# Designing an antibody Fv against an isochorismatase family protein

The target is an isochorismatase family protein from Hyphomicrobiales, possibly a single domain of it: MSLPTKLVVVMAFDLADNGELAPAFDAVQFDSEERALRSARDLSRKHHGVIAWSRDAEPNIGEYGPPTTIFQSGEIPDME

Starting Fv, numbered sequentially along each chain: VH: EVQLLESGGGLVQPGGSLRLSCAASGFPIRDIEMAWVRQAPGKGLEWVSRIGIVSNDIHYADSVKGRFTISRDNSKNTLYLQMNSLRAEDTAVYYCAGMDLGTPDDDGKPVRTYFQHWGQGTLVTVSS VL: DIQMTQSPSSLSASVGDRVTITCRASQSIDSYLAWYQQKPGKAPKLLIYKASTLQTGVPSRFSGSGSGTEFSLTISGLQPDDFATYYCQQYYSNLYTFGQGTKVEIK

All structures and binding outcomes here are computed predictions, not measurements.

## 1. Heavy position 30

The first design mutates heavy R to V at position 30, in CDR-H1. The arginine lies against target R55, despite their like charges, and hydrogen-bonds to the backbone of target Y64. The mutation is expected to hurt, so the starting design remains the incumbent, the best so far. The complex cannot be placed reliably, perhaps because valine cannot supply that hydrogen bond.

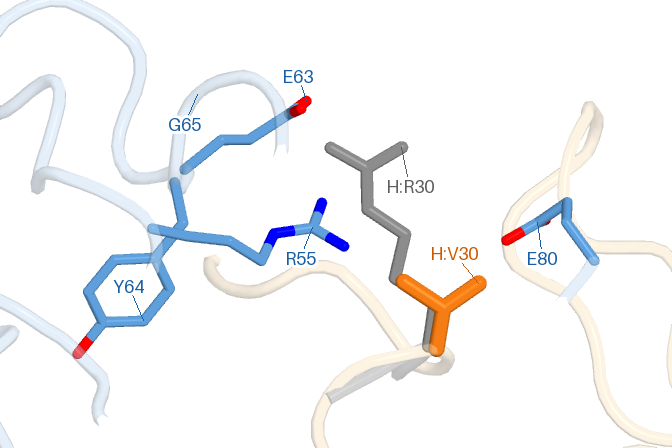
Heavy R30 (gray) and V30 (orange), overlaid on the earlier pose, with target R55, E63 and Y64 (blue). In every panel, a dashed line is a polar contact in that particular model; the text counts only contacts that most of the models share.

## 2. Heavy position 53

In CDR-H2, where the isoleucine touches target M11 and A27, heavy I goes to D at position 53. This is expected to hurt and is dropped. No dependable pose emerges, probably because a carboxylate is costly to bury against nonpolar side chains.

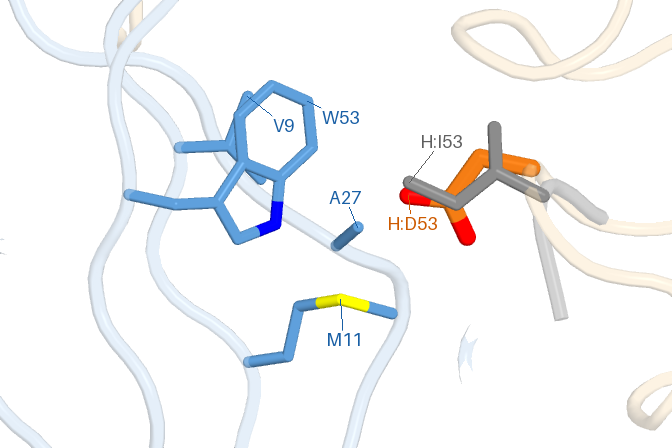
Heavy I to D at position 53, overlaid on the earlier pose, near target M11 and A27.

## 3. Heavy position 57

Heavy D57, in CDR-H2, rests on target P23 and sits near the like-charged target D26. Mutating D to I at position 57 is expected to hurt, and the incumbent stands. The pose becomes uncertain. Isoleucine removes the repulsion, but likely makes a poor neighbor for a charged group.

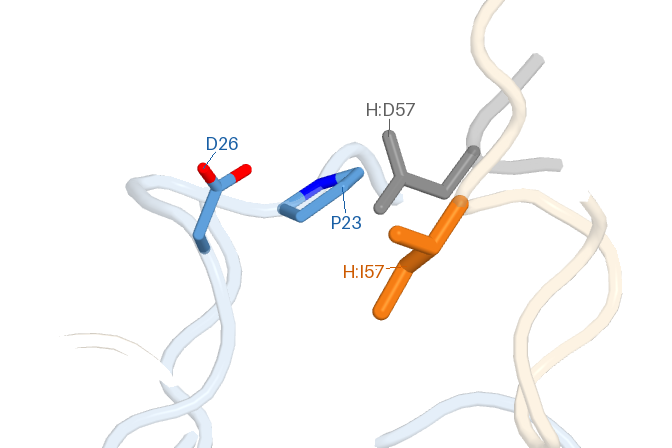
Heavy D to I at position 57, with target P23 and D26.

## 4. Heavy position 30

Heavy R to L at position 30 replaces the arginine that meets target R55 and the Y64 backbone. It is expected to hurt, so arginine stays. As with valine, the binding mode is unresolved, suggesting that arginine's reach and hydrogen bonding outweigh its awkward charge.

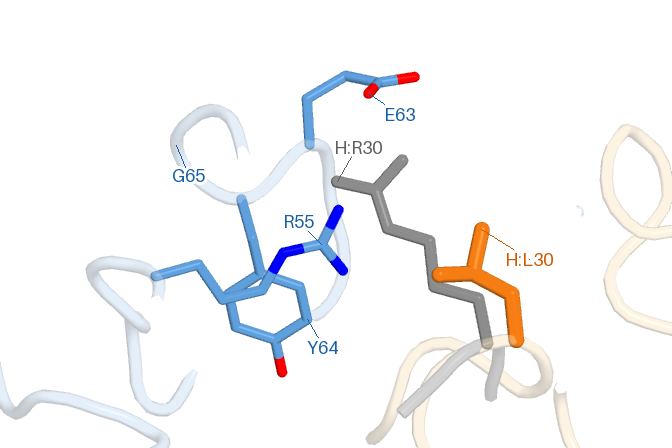
Heavy R to L at position 30, with target R55 and Y64.

## 5. Heavy position 57

This design mutates heavy D to N at position 57, where the aspartate touches target P23 and lies close to target D26. The change is expected to help and becomes the incumbent. N57 keeps the P23 contact and hydrogen-bonds to D26. The amide probably turns a repulsion into an attraction, which isoleucine could not do.

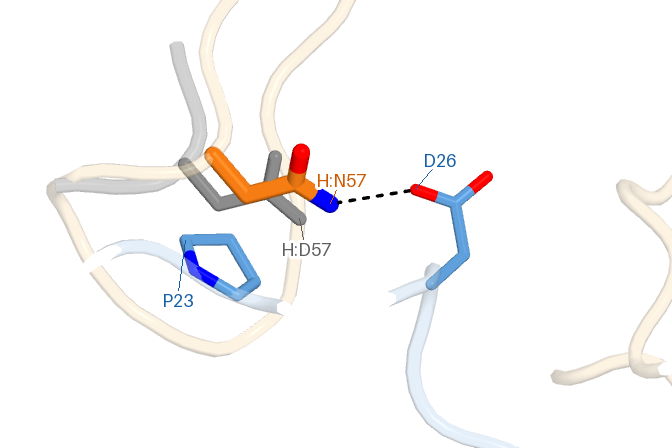
Heavy D to N at position 57, with target P23 and D26.

## 6. Heavy position 104

In CDR-H3, heavy P104 leans on target F30. P to L at position 104 is expected to help greatly and is carried forward with N57. Leucine reaches target V28 as well as F30, while heavy P28 shifts from target E63 to Y64. Fuller coverage of the hydrophobic V28 and F30 patch is the likely reason.

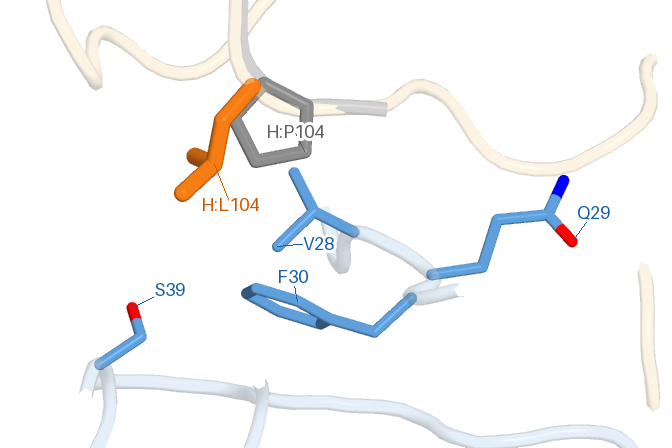
Heavy P to L at position 104, with target V28 and F30.

## 7. Heavy position 101

Heavy L101, in CDR-H3, nestles against target V9, A27 and Q29, with a backbone hydrogen bond to Q29. L to S at position 101 is expected to hurt badly, and leucine is retained. The prediction settles on no clear arrangement. Serine is presumably too small and polar for this site.

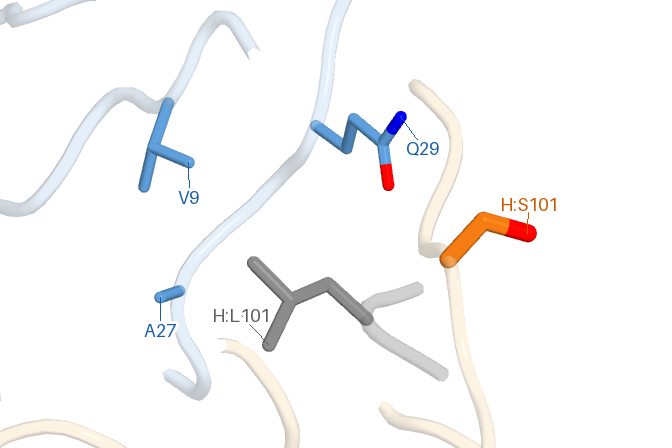
Heavy L to S at position 101, with target V9, A27 and Q29.

## 8. Heavy position 102

Next comes heavy G to T at position 102, a CDR-H3 glycine that hydrogen-bonds backbone to backbone with target Q29. The mutation is expected to hurt considerably and is discarded. Threonine keeps that bond and touches target V28, but heavy L101 loses its contact with target V9 and its bond to Q29. Heavy D31 also replaces heavy P28 against target Y64. The added side chain seems to disturb the loop's seating.

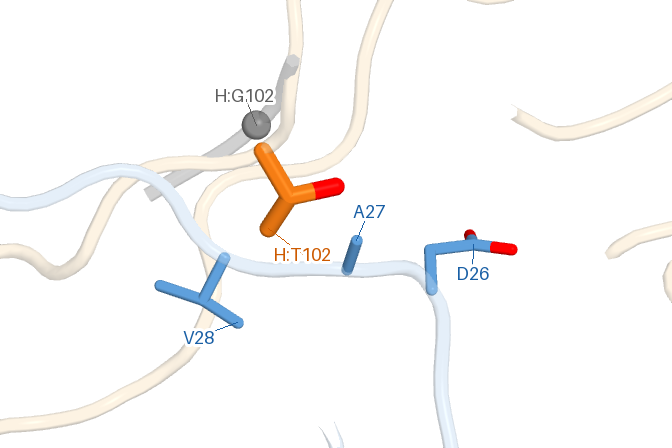
Heavy G to T at position 102, with target D26, A27 and V28.

## 9. Heavy position 110

Heavy P to E at position 110 replaces a CDR-H3 proline lying against target F25. It is expected to hurt severely, leaving the incumbent in place. No trustworthy pose results. Glutamate lacks proline's rigidity and may bring negative charge too near target D26.

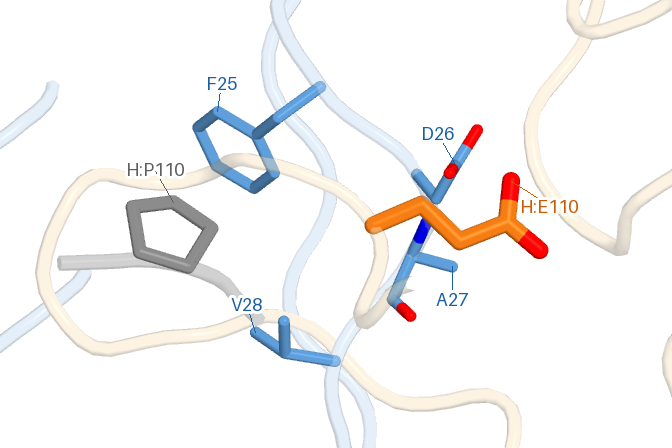
Heavy P to E at position 110, overlaid on the earlier pose, near target F25 and D26.

## 10. Heavy position 102

Heavy G to L at position 102 revisits the glycine paired with the backbone of target Q29. This is expected to hurt greatly, so glycine stays. Leucine touches target D26 and V28 and forms backbone bonds with target A27 and Q29. Heavy F27 and T103 gain contacts with target Y64 and Q29, respectively, but heavy P110 leaves target F25. The extra contacts do not explain the result; as with threonine, a side chain here may distort the loop.

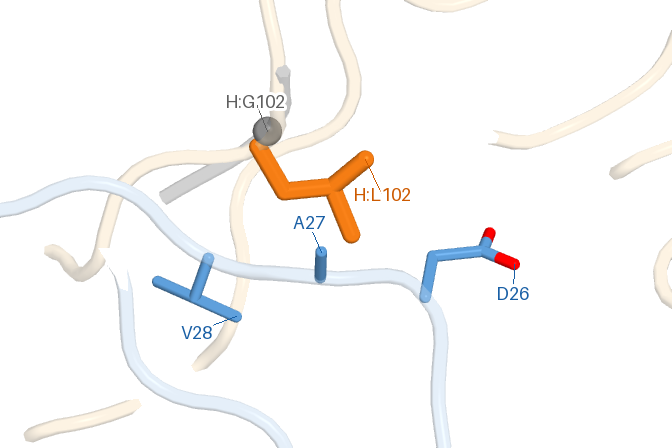
Heavy G to L at position 102, with target D26, A27 and V28.

## 11. Heavy position 112

Heavy R112, in CDR-H3, forms a salt bridge with target D26. R to P at position 112 is expected to hurt and is not kept. Proline makes no lasting target contact, and heavy V54 loses target M11. Heavy F27 and D100 reach target L3 and M1, respectively, which apparently cannot offset the missing salt bridge.

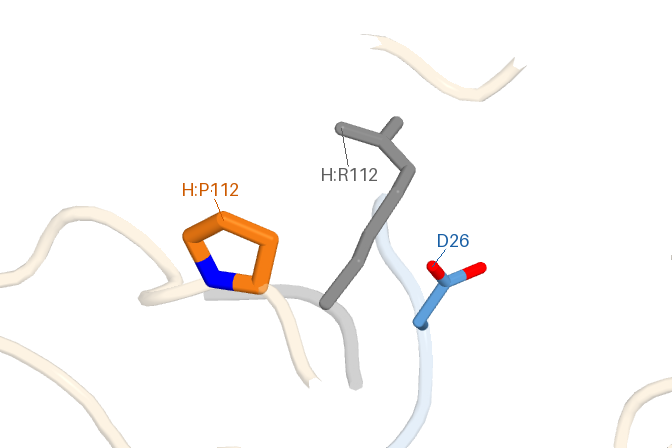
Heavy R to P at position 112, with target D26.

## 12. Heavy position 101

Here heavy L goes to E at position 101, replacing the leucine among target V9, A27 and Q29. The design is expected to hurt binding substantially and is set aside. Its pose is unreliable. Since both small serine and longer glutamate fare poorly, the site probably needs nonpolar bulk.

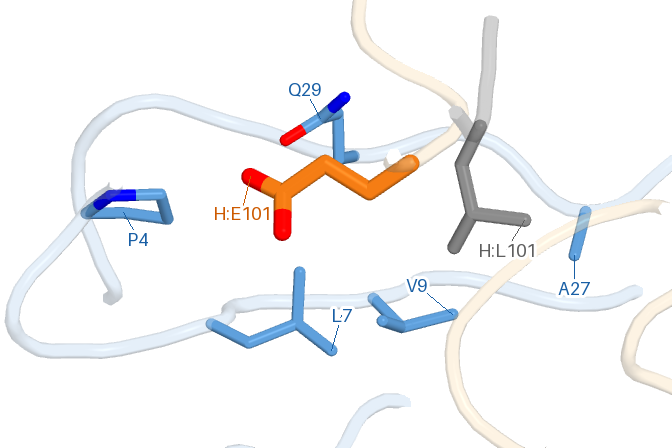
Heavy L to E at position 101, overlaid on the earlier pose, near target V9, A27 and Q29.

## 13. Heavy position 104

Heavy L104 covers target V28 and F30. Mutating L to D at position 104 is expected to hurt badly, and the incumbent holds. The Fv cannot be positioned with confidence, consistent with a patch that prefers leucine to proline and disfavors negative charge.

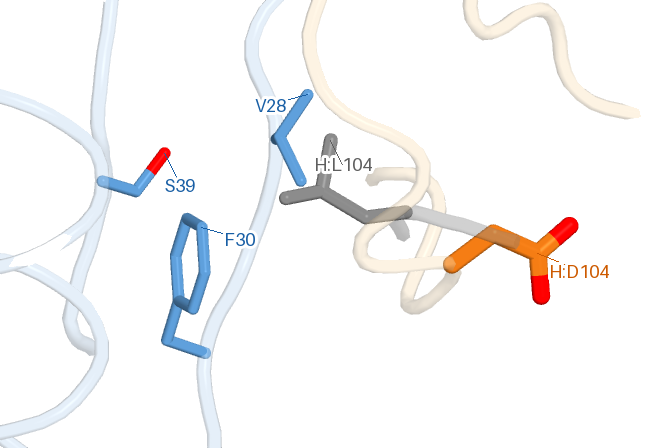
Heavy L to D at position 104, with target V28 and F30.

## 14. Light position 56

Light T to V at position 56 alters a CDR-L2 residue with no persistent target contact. It is expected to make little difference and is not adopted. Valine makes no stable contact either, so the position probably contributes little to the interface.

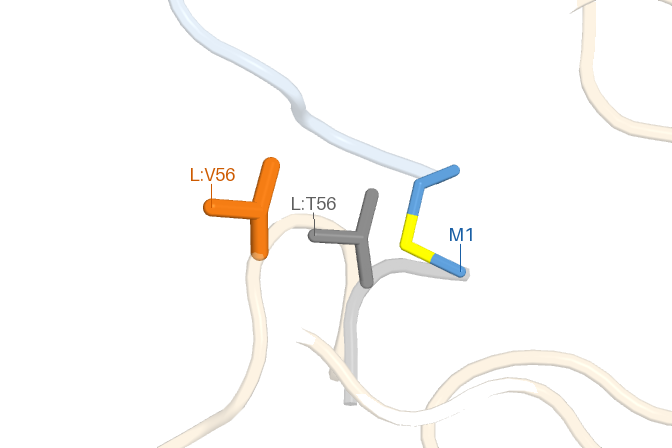
Light T to V at position 56, with target M1.

## 15. Heavy position 50

From CDR-H2, heavy R50 makes another salt bridge to target D26. R to H at position 50 is expected to hurt, so arginine remains. Histidine only grazes D26, and heavy P28 slips from target Y64 to E63. Shorter and mostly neutral, histidine likely cannot sustain the ion pair.

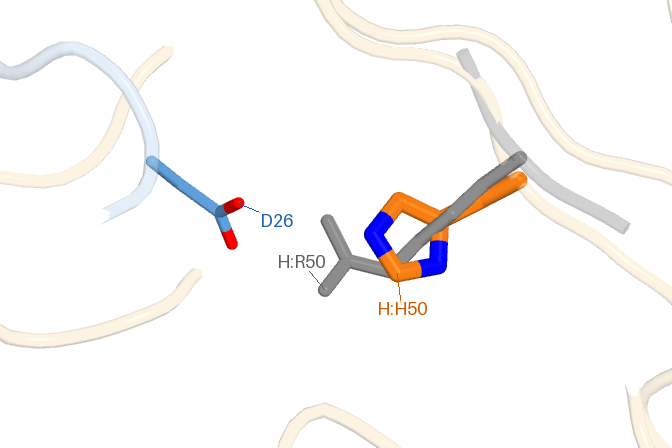
Heavy R to H at position 50, with target D26.

## 16. Heavy position 110

This design mutates heavy P to Y at position 110, the proline beside target F25. It is expected to hurt greatly and goes no further. Tyrosine meets target D26 and V28 instead of F25, and heavy R112 loses its salt bridge to D26. Together with the glutamate result, this suggests that a compact, rigid proline keeps the loop in register.

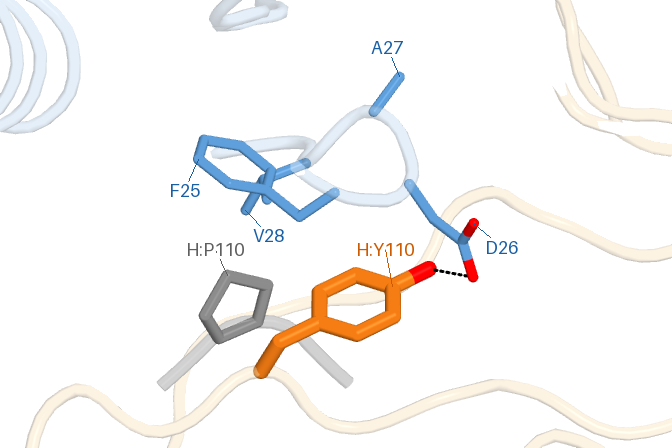
Heavy P to Y at position 110, with target F25, D26 and V28.

## 17. Heavy position 31

Heavy D31, in CDR-H1, touches target L7 and forms a salt bridge with target R55. D to E at position 31 is expected to help, giving a new incumbent. Glutamate keeps both interactions and also lies along R55. Heavy F27 gains target L3, and heavy R30 no longer sits close to R55's like charge. The extra methylene probably lets the loop settle more comfortably.

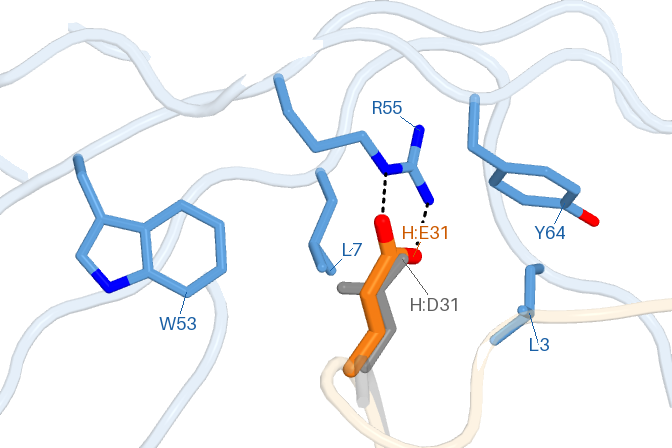
Heavy D to E at position 31, with target L3, L7 and R55.

## 18. Heavy position 32

Heavy I to Y at position 32 enlarges a CDR-H1 residue that just brushes target L3. The mutation is expected to hurt, and isoleucine is kept. Tyrosine makes only glancing contact with target L3, P4 and R55, which offers no clear explanation.

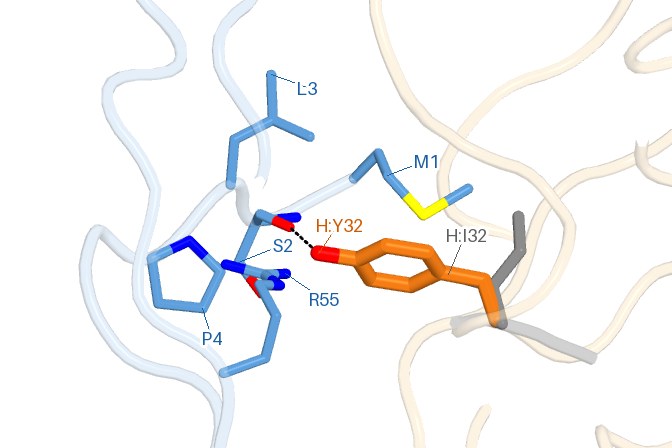
Heavy I to Y at position 32, with target L3, P4 and R55.

## What the predictions favor

Design 17 is the overall best. It carries heavy E31, N57 and L104, has a confidently modelled interface, and is expected to bind far better than the start.

Final sequence: VH: EVQLLESGGGLVQPGGSLRLSCAASGFPIREIEMAWVRQAPGKGLEWVSRIGIVSNNIHYADSVKGRFTISRDNSKNTLYLQMNSLRAEDTAVYYCAGMDLGTLDDDGKPVRTYFQHWGQGTLVTVSS VL: DIQMTQSPSSLSASVGDRVTITCRASQSIDSYLAWYQQKPGKAPKLLIYKASTLQTGVPSRFSGSGSGTEFSLTISGLQPDDFATYYCQQYYSNLYTFGQGTKVEIK

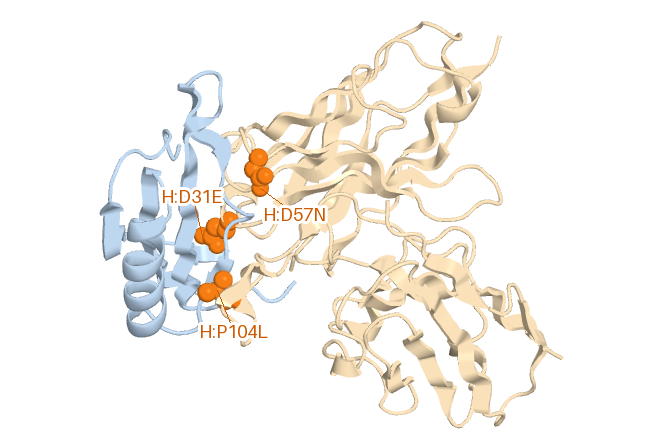
The final complex, with the target pale blue, the binder pale orange and the mutated side chains as orange spheres.

The heavy chain carries the interface, and the predictions favor nonpolar side chains on the target's hydrophobic surfaces. Heavy L101 covers target V9 and A27, heavy L104 covers target V28 and F30, and heavy I53 and V54 meet the patch around target M11. Polar or acidic replacements at heavy 53, 101 and 104 are all expected to hurt.

Target D26 favors positive charges and hydrogen-bond donors, supplied by heavy R50, R112 and N57. Target R55 favors an acid at heavy 31, with glutamate ahead of aspartate.

CDR-H3 appears to depend on shape, with heavy G102 bonded to the backbone of target Q29 and heavy P110 against target F25. The predictions argue against replacing either, even where contacts are gained, and against aliphatic residues at heavy 30 or 57 and tyrosine at heavy 32.